Sequence variants of an antibody Fv against a bacterial BON domain-containing protein

The antibody Fv covered a surface formed mainly by two stretches of its target, a bacterial BON domain-containing protein. One ran from a loop into a helix and presented arginine and tryptophan side chains. The other ran from a helix, carrying arginine, histidine, aspartate and leucine, into a loop of small and nonpolar residues. All structures and outcomes described here were computed, and none was measured in an experiment.

Target sequence: MTTYPCCYEVRLDGRLDERWAGWFDGMTVTTDGDGTTTLRGPLVDQAALHGLLRRVHDLGLALVSVTRLDPGH

Starting design: VH: EVQLVESGGGLVQPGGSLKLSCAASGFTISSYVMNWVRQAPGKGLEWVARILFNKLIEDTYYADSVKDRFTISRDDSKNTAYLQMNNLKTEDTAVYYCARPRKYFPMSIDYWGQGTLVTVSS VL: QTVVTQEPSLTVSPGGTVTLTCGSSTGVGTQMQQANWVQQKPGQAPRGLIGSTDIRLSGTPARFSGSLLGGKAALTLSGVQPEDEAEYYCLLAVPPTFVFGGGTKLTVL

Predicted starting complex, target first:
């Protein structure tokens, strides 16, 4: 398994305010004007990604997209 | 108008089973997390079970006190949530409420039904 | 093992101001700052008042406000009316589940 810093953007259909940021350990939580929430930040490997997605699932928010971002973008 | 109507309560002996129904009107449950909450006579509120609307790996959650005895389910085509209660104990005696969140805030419990009484006694 | 703690009872005079608090035994981060408040009058089903710590639900009178005070959730009633006599429950999210507090019995006299 190759491990290196990867930045991800996870978009959710639903509202979370920034006070939930601690639940998503290291992710920036932004509520967009269209009633969606964006989680953005580094995830060190696929296990970390799946853990994040499990936390989203447990809240009951609908997943819109998961996008891997290149470093420096 | 949003309404939740619980039914199926009654008197049952310890070890028995009941299935509660929560019929929704004024909205469709297909986009909502649904919850059951109970209140024993003279006691406070206790969260019982939660069912998500997404059919992923694990879509139901339970309080420890009812785990492995109660099963929450939903039938979106009938706009109804259910609580199957097995191996009932006297401490399960309570008014059972169905409840849902505001749209887009699934970790809340905002709209409540009127409740259905379950009495477990010999 | 999250325990949610509320004052067992409080008394306020009509027209007065009272603040109910809601604390968590685990001190869990930002999810413990996401509180819901529920009113239950004698013989009635519960009614949601406040969600997401400070958002009044539809039909909640303006005299009810939610906030954070010193790491606890707070429900403040200003200009209390006799019909506000009720039990008030705090509900905290402990994802993927919930925990209710024991409730505060508010007496108006």

Residues are numbered sequentially along each chain, not by an antibody scheme. Binder residues are marked heavy or light, and all others belong to the target. At the start, heavy CDR-H2 lay along R54 to A62, heavy CDR-H3 reached from R15 to L59 and L61, and the light chain covered R19, W20, W23 and D58. Each variant was built on the current lead, the best design up to that point, and compared with it.

Heavy I57->F replaced a CDR-H2 isoleucine that had no lasting contact with the target. The predicted effect was positive, and the variant became the current lead. The phenylalanine rested against target R54 and H57, its backbone hydrogen-bonded to H57, and light Q33 gained contact with R19. A broad, flat ring probably covered the arginine and histidine side chains better than a short, branched group could.

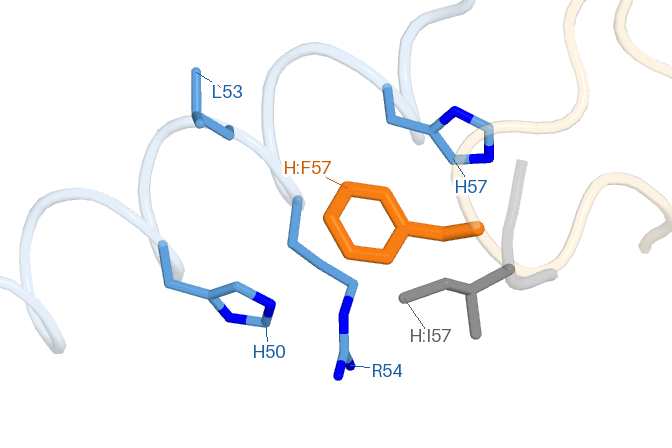
Heavy I57->F is shown with the old side chain in gray, the new one in orange and target H50, L53, R54 and H57 in blue. Throughout, dashed lines are the polar contacts of just the one model drawn; the description keeps to bonds found in a majority of the models.

In CDR-L2, light D54->Y exchanged an aspartate that formed a salt bridge with target R19. By the model, this variant was far less likely to bind. No reliable complex emerged, so the cause could only be inferred, but a neutral, bulky tyrosine cannot balance the arginine's charge.

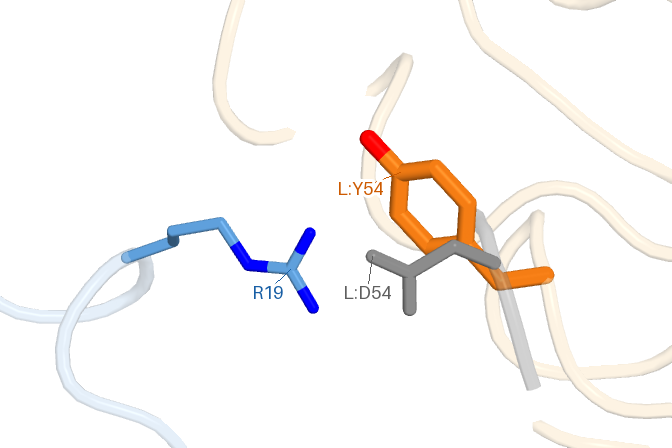
Light D54->Y is shown beside target R19.

Light P96->N changed a CDR-L3 proline lying against target D58. The predicted effect was strongly negative, and the Fv could not be placed with confidence. Proline restricts the backbone, so asparagine may have loosened the loop without offering a useful contact in return.

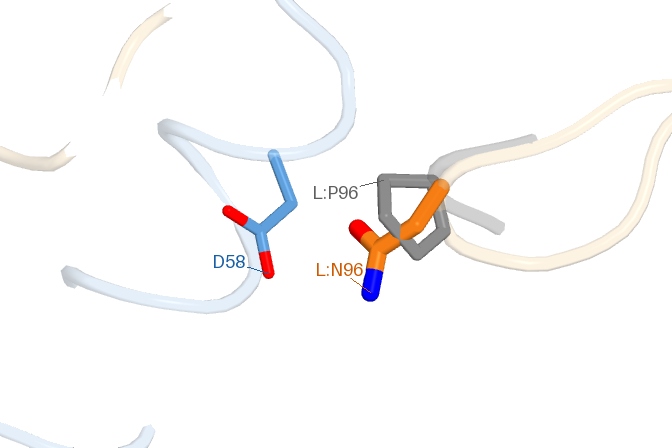
Light P96->N is shown beside target D58.

Heavy F57->E put an acid in place of the ring covering target R54 and H57. The model rated the variant less likely to bind. Glutamate only grazed those residues, and light Q33 left R19, although heavy Y104 reached G35 and light Q34 hydrogen-bonded to W20. Despite the nearby arginine, this position appeared to benefit more from ring packing than from negative charge.

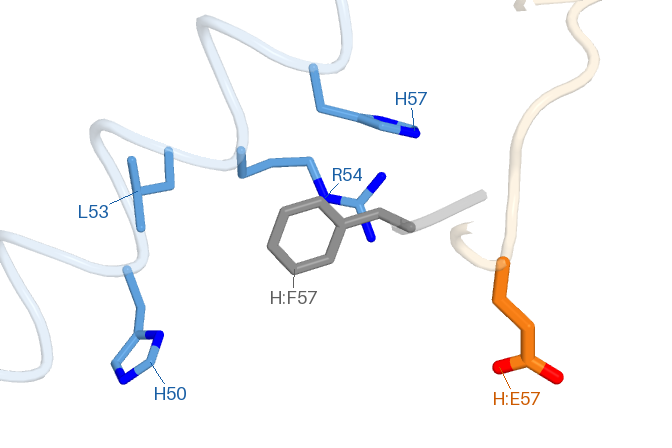
Heavy F57->E is shown with target H50, L53, R54 and H57.

Heavy V33->Q/F57->Y/M107->F was combined with light P96->R. Heavy V33 had lightly touched target G60, heavy F57 had covered R54 and H57, heavy M107 had met W20 and L59, and light P96 had met D58. The combination was much less likely to bind, by the model, and gave no dependable structure. Larger side chains may have crowded the interface, but no single edit could be blamed.

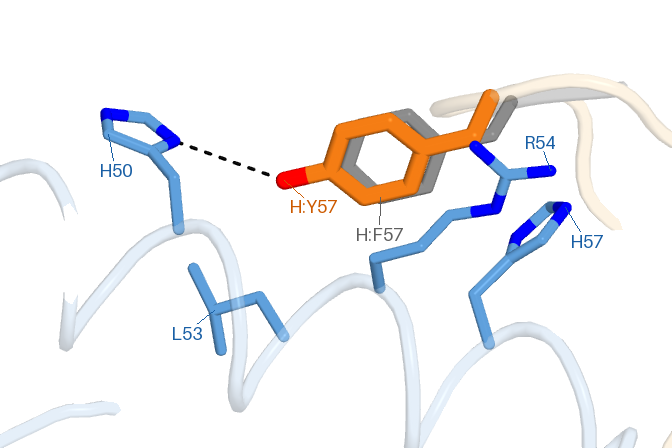
Heavy F57->Y is shown with target H50, L53, R54 and H57.

Another variant joined heavy V33->T/Y104->E/F105->Y to light A93->S. In CDR-H3, heavy Y104 had lain against target G14 and R15, and heavy F105 against R15. Heavy V33 had skimmed G60, and light A93 had no stable partner. The predicted effect was about neutral, and the current lead was retained. Heavy E104 preserved the backbone-to-backbone hydrogen bond with R15, and both it and heavy Y105 still packed there. The other new side chains made only marginal contact, while heavy F57 lost its hydrogen bond and light Q33 its contact with R19. A bond made through the backbone may explain why heavy position 104 tolerated so different a side chain.

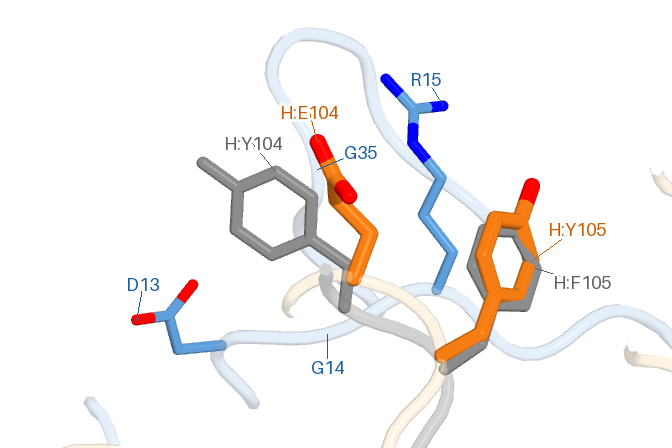
Heavy Y104->E/F105->Y is shown with target D13, G14, R15 and G35.

Heavy L56->Q/F105->Q was paired with light S52->Q/P96->R. Heavy L56 and light S52 had been in faint contact with target H57 and R19, respectively, while heavy F105 had rested on R15 and light P96 on D58. The predicted effect was negative. Light R96 formed a salt bridge with D58 but sat near the like charge of R54, and the backbone of light Q52 bonded to R19. Heavy Q56 left H57, heavy Q105 scarcely reached R15, and heavy R50 lost its hydrogen bond to L59. Repulsion and lost contacts together probably outweighed the new salt bridge.

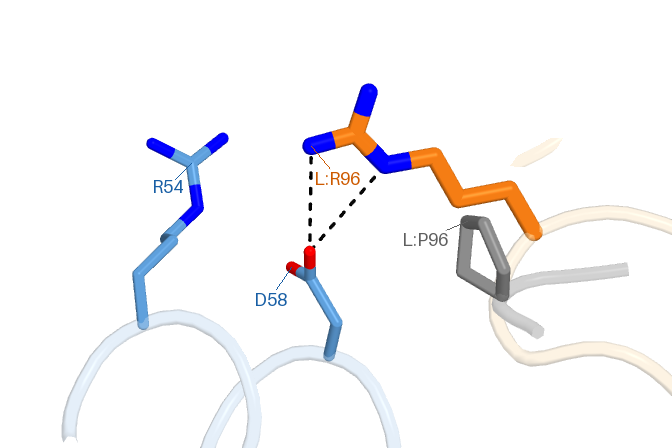
Light P96->R is shown with target R54 and D58.

Light P95->L altered the CDR-L3 proline nestled among target W20, W23 and L59. The model made binding far less likely and found no trustworthy arrangement of the complex. Since leucine is also nonpolar, the site seemed to depend on proline's compact shape or its hold on the loop.

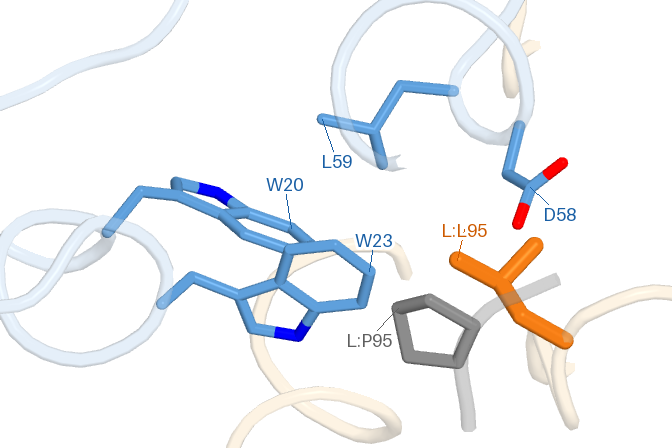
Light P95->L is shown with target W20, W23, D58 and L59.

Heavy L52->S/L56->A/P106->T came with light D54->Y. Heavy L52 had contacted target H57 and G60, heavy L56 had brushed H57, heavy P106 had covered L59 to L61, and light D54 had paired with R19. A large negative effect was predicted, with no reliable structure to inspect. Light D54->Y had been very damaging alone and may have sufficed here, leaving the roles of the other edits unresolved.

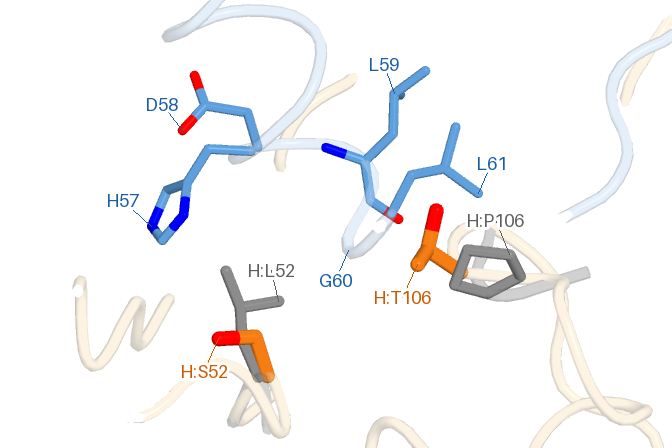
Heavy L52->S/P106->T is shown with target H57 to L61, with the variant laid onto the earlier design's pose.

Heavy F53->Y/N54->S/L56->A/F57->I lay entirely within CDR-H2. Heavy F53 had contacted target G60, heavy N54 had hydrogen-bonded to H57, heavy L56 had grazed H57, and heavy F57 had covered R54 and H57. This variant was less likely to bind, by the model. Heavy Y53 packed against G60 and A62 and bonded to their backbone, but the other edited positions lost steady contact. Uncovering H57 was the likely cost, consistent with the earlier comparison of isoleucine and phenylalanine at heavy position 57.

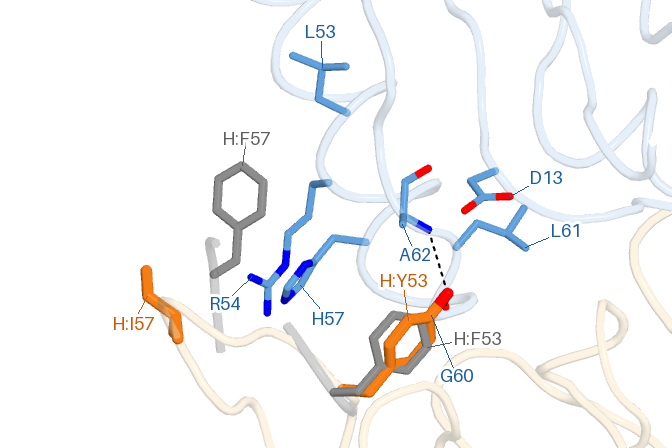
Heavy F53->Y/F57->I is shown with target residues including R54, H57, G60 and A62.

Light M32->G removed a CDR-L1 side chain that lay against target W20 and W23. The variant was more likely to bind, by the model, and was carried forward as the current lead. Glycine hardly reached either tryptophan, and light Q33 lost contact with R19, so the contacts did not explain the gain. Glycine may have relieved crowding or allowed a more favorable loop shape.

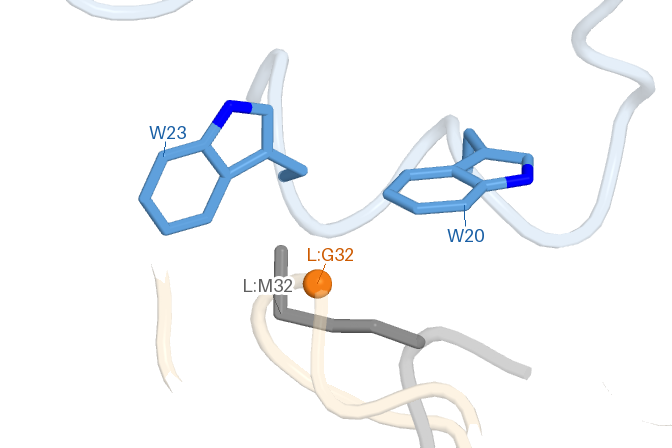
Light M32->G is shown with target W20 and W23, with the old binder laid onto the new pose.

Heavy E58->A shortened a CDR-H2 residue whose backbone hydrogen-bonded to target H57. Its predicted effect was negative. That bond survived and light P95 gained contact with W20, leaving no clear structural cause. The glutamate had formed a salt bridge with R54 in the starting design, so its charge may still have been useful.

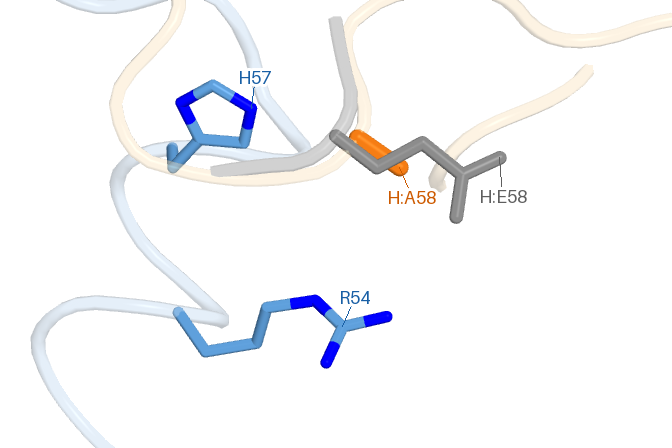
Heavy E58->A is shown with target R54 and H57.

Heavy L52->N/P101->E/F105->Y was combined with light Q31->N. Heavy L52 had rested on target H57 and heavy F105 on R15, whereas heavy P101 had no regular partner and light Q31 only skimmed G22 and W23. The predicted effect was positive, and all four edits entered the current lead. Heavy N52 stayed against H57 and added hydrogen bonds to its backbone and side chain. Heavy E101 just reached L59, heavy P106 gained W20, and heavy Y105 and light N31 kept their predecessors' contacts. The polar pairing with H57 was a plausible contributor, although no variant isolated it.

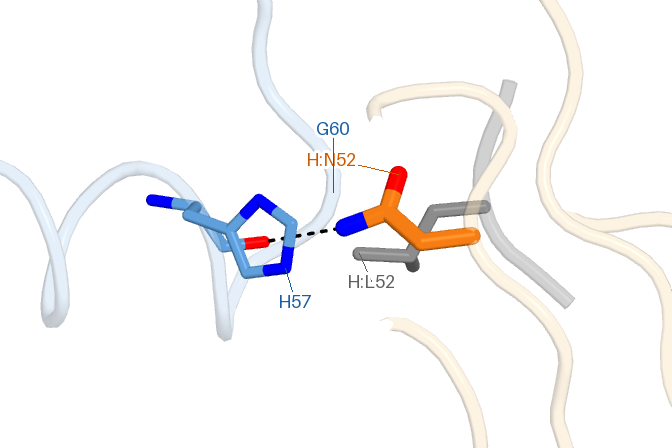
Heavy L52->N is shown with target H57 and G60.

Heavy V33->Y/F53->L/F57->D/E58->H changed residues facing the target from L53 to A62. Heavy V33 had contacted G60, heavy F53 had met G60 and A62, heavy F57 had covered L53, R54 and H57, and the heavy E58 backbone had bonded to H57. By the model, binding became far less likely. Heavy L53 and heavy D57 made no lasting contact, and heavy N52 and light S52 lost hydrogen bonding to the H57 backbone and to R19, respectively. New bonds from heavy Y33 to the H57 backbone and from the heavy H58 backbone to R54 apparently could not offset these losses.

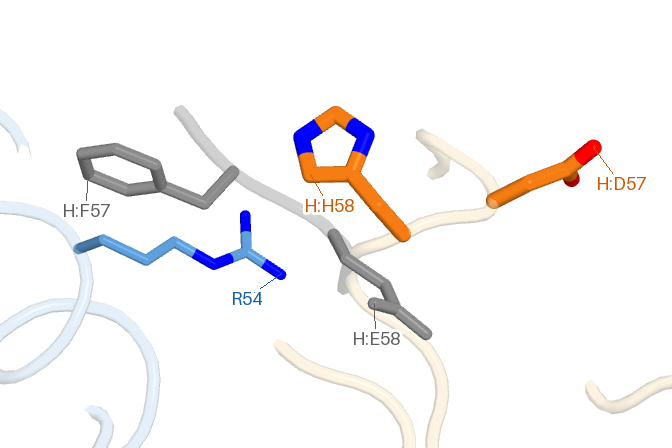
Heavy F57->D/E58->H is shown with target R54, with the old binder laid onto the new pose.

Heavy R50->E/N54->H/M107->H was joined by light G32->L. Heavy R50 had hydrogen-bonded to the backbone of target D58 and L59, heavy N54 had contacted H57, heavy M107 had contacted L59, and light G32 had grazed W20 and W23. The predicted effect was strongly negative, and the placement of the Fv was uncertain. An acid near D58, a polar ring against L59 and renewed bulk beside the tryptophans could each have contributed.

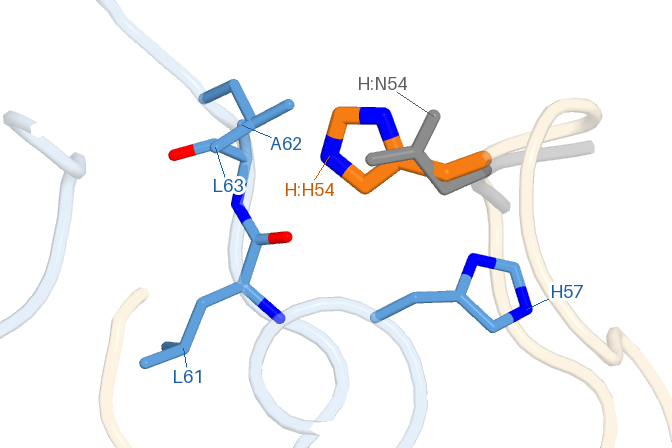
Heavy N54->H is shown with target H57, L61, A62 and L63, with the variant laid onto the earlier design's pose.

Heavy K55->T/D59->T/P106->V accompanied light D54->W. Heavy K55 and heavy D59 had lightly touched target H57, heavy P106 had sat among L16, W20, L59 and L61, and light D54 had paired with R19. The model rated this variant much less likely to bind. Heavy V106 kept the proline's partners and heavy T55 bonded to H57, but light W54 merely lay against R19. Light S52 lost its bond to R19, and heavy V33 and heavy M107 lost their packing. Removal of the salt bridge was a likely factor, as with tyrosine at the same position, though the other edits may have shared the cost.

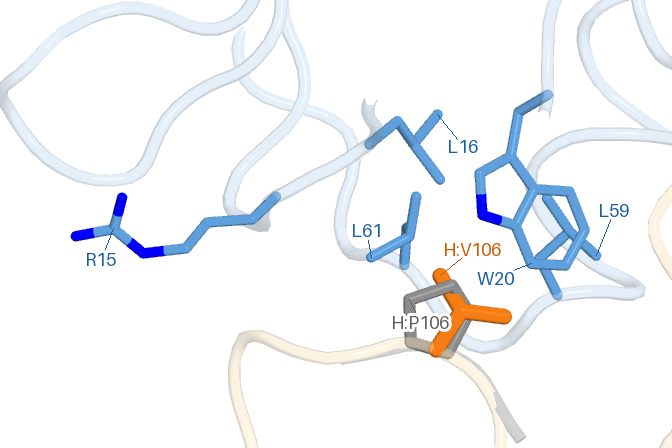
Heavy P106->V is shown with target R15, L16, W20, L59 and L61.

Heavy R50->H replaced the CDR-H2 arginine bonded to the backbone of target D58 and L59. A negative effect was predicted. Histidine made no steady contact, and heavy N52 lost its bond to the H57 side chain, although heavy Y61 gained one to R54. Arginine's length and positive charge probably suited the backbone carbonyls exposed at the end of this helix.

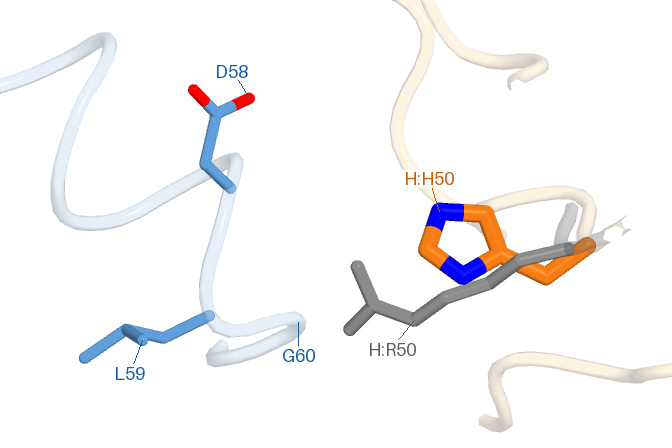
Heavy R50->H is shown with target D58, L59 and G60.

The best design overall carried heavy L52->N/I57->F/P101->E/F105->Y and light Q31->N/M32->G. By the model, it was far more likely to bind than the starting design, and its interface was predicted with confidence.

Final design: VH: EVQLVESGGGLVQPGGSLKLSCAASGFTISSYVMNWVRQAPGKGLEWVARINFNKLFEDTYYADSVKDRFTISRDDSKNTAYLQMNNLKTEDTAVYYCARERKYYPMSIDYWGQGTLVTVSS VL: QTVVTQEPSLTVSPGGTVTLTCGSSTGVGTNGQQANWVQQKPGQAPRGLIGSTDIRLSGTPARFSGSLLGGKAALTLSGVQPEDEAEYYCLLAVPPTFVFGGGTKLTVL

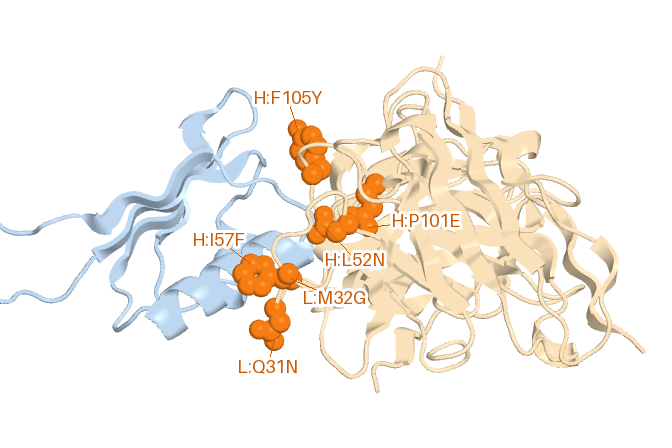
The whole final complex is shown with the target in pale blue, the binder in pale orange and the side chains that differ from the start as orange spheres.

Taken together, the predictions favored a binder that surrounded target H57 and the end of its helix. Single edits supported phenylalanine at heavy 57 to cover R54 and H57, arginine at heavy 50 to reach the D58 and L59 backbone, and glutamate at heavy 58. On the light chain they supported aspartate at 54 opposite R19, prolines at 95 and 96 against W23, L59 and D58, and glycine at 32 beside the tryptophans. Less directly, combined edits and the final interface pointed to a hydrogen-bonding asparagine at heavy 52, aromatic rings at heavy 53 and 105, and nonpolar residues at heavy 106 and 107 around L59. Heavy 104 appeared more permissive, with its backbone bond to R15 intact. The predictions disfavored acids at heavy 57, aromatic replacements for the light D54 salt bridge, substitution of either CDR-L3 proline and a shorter side chain at heavy 50.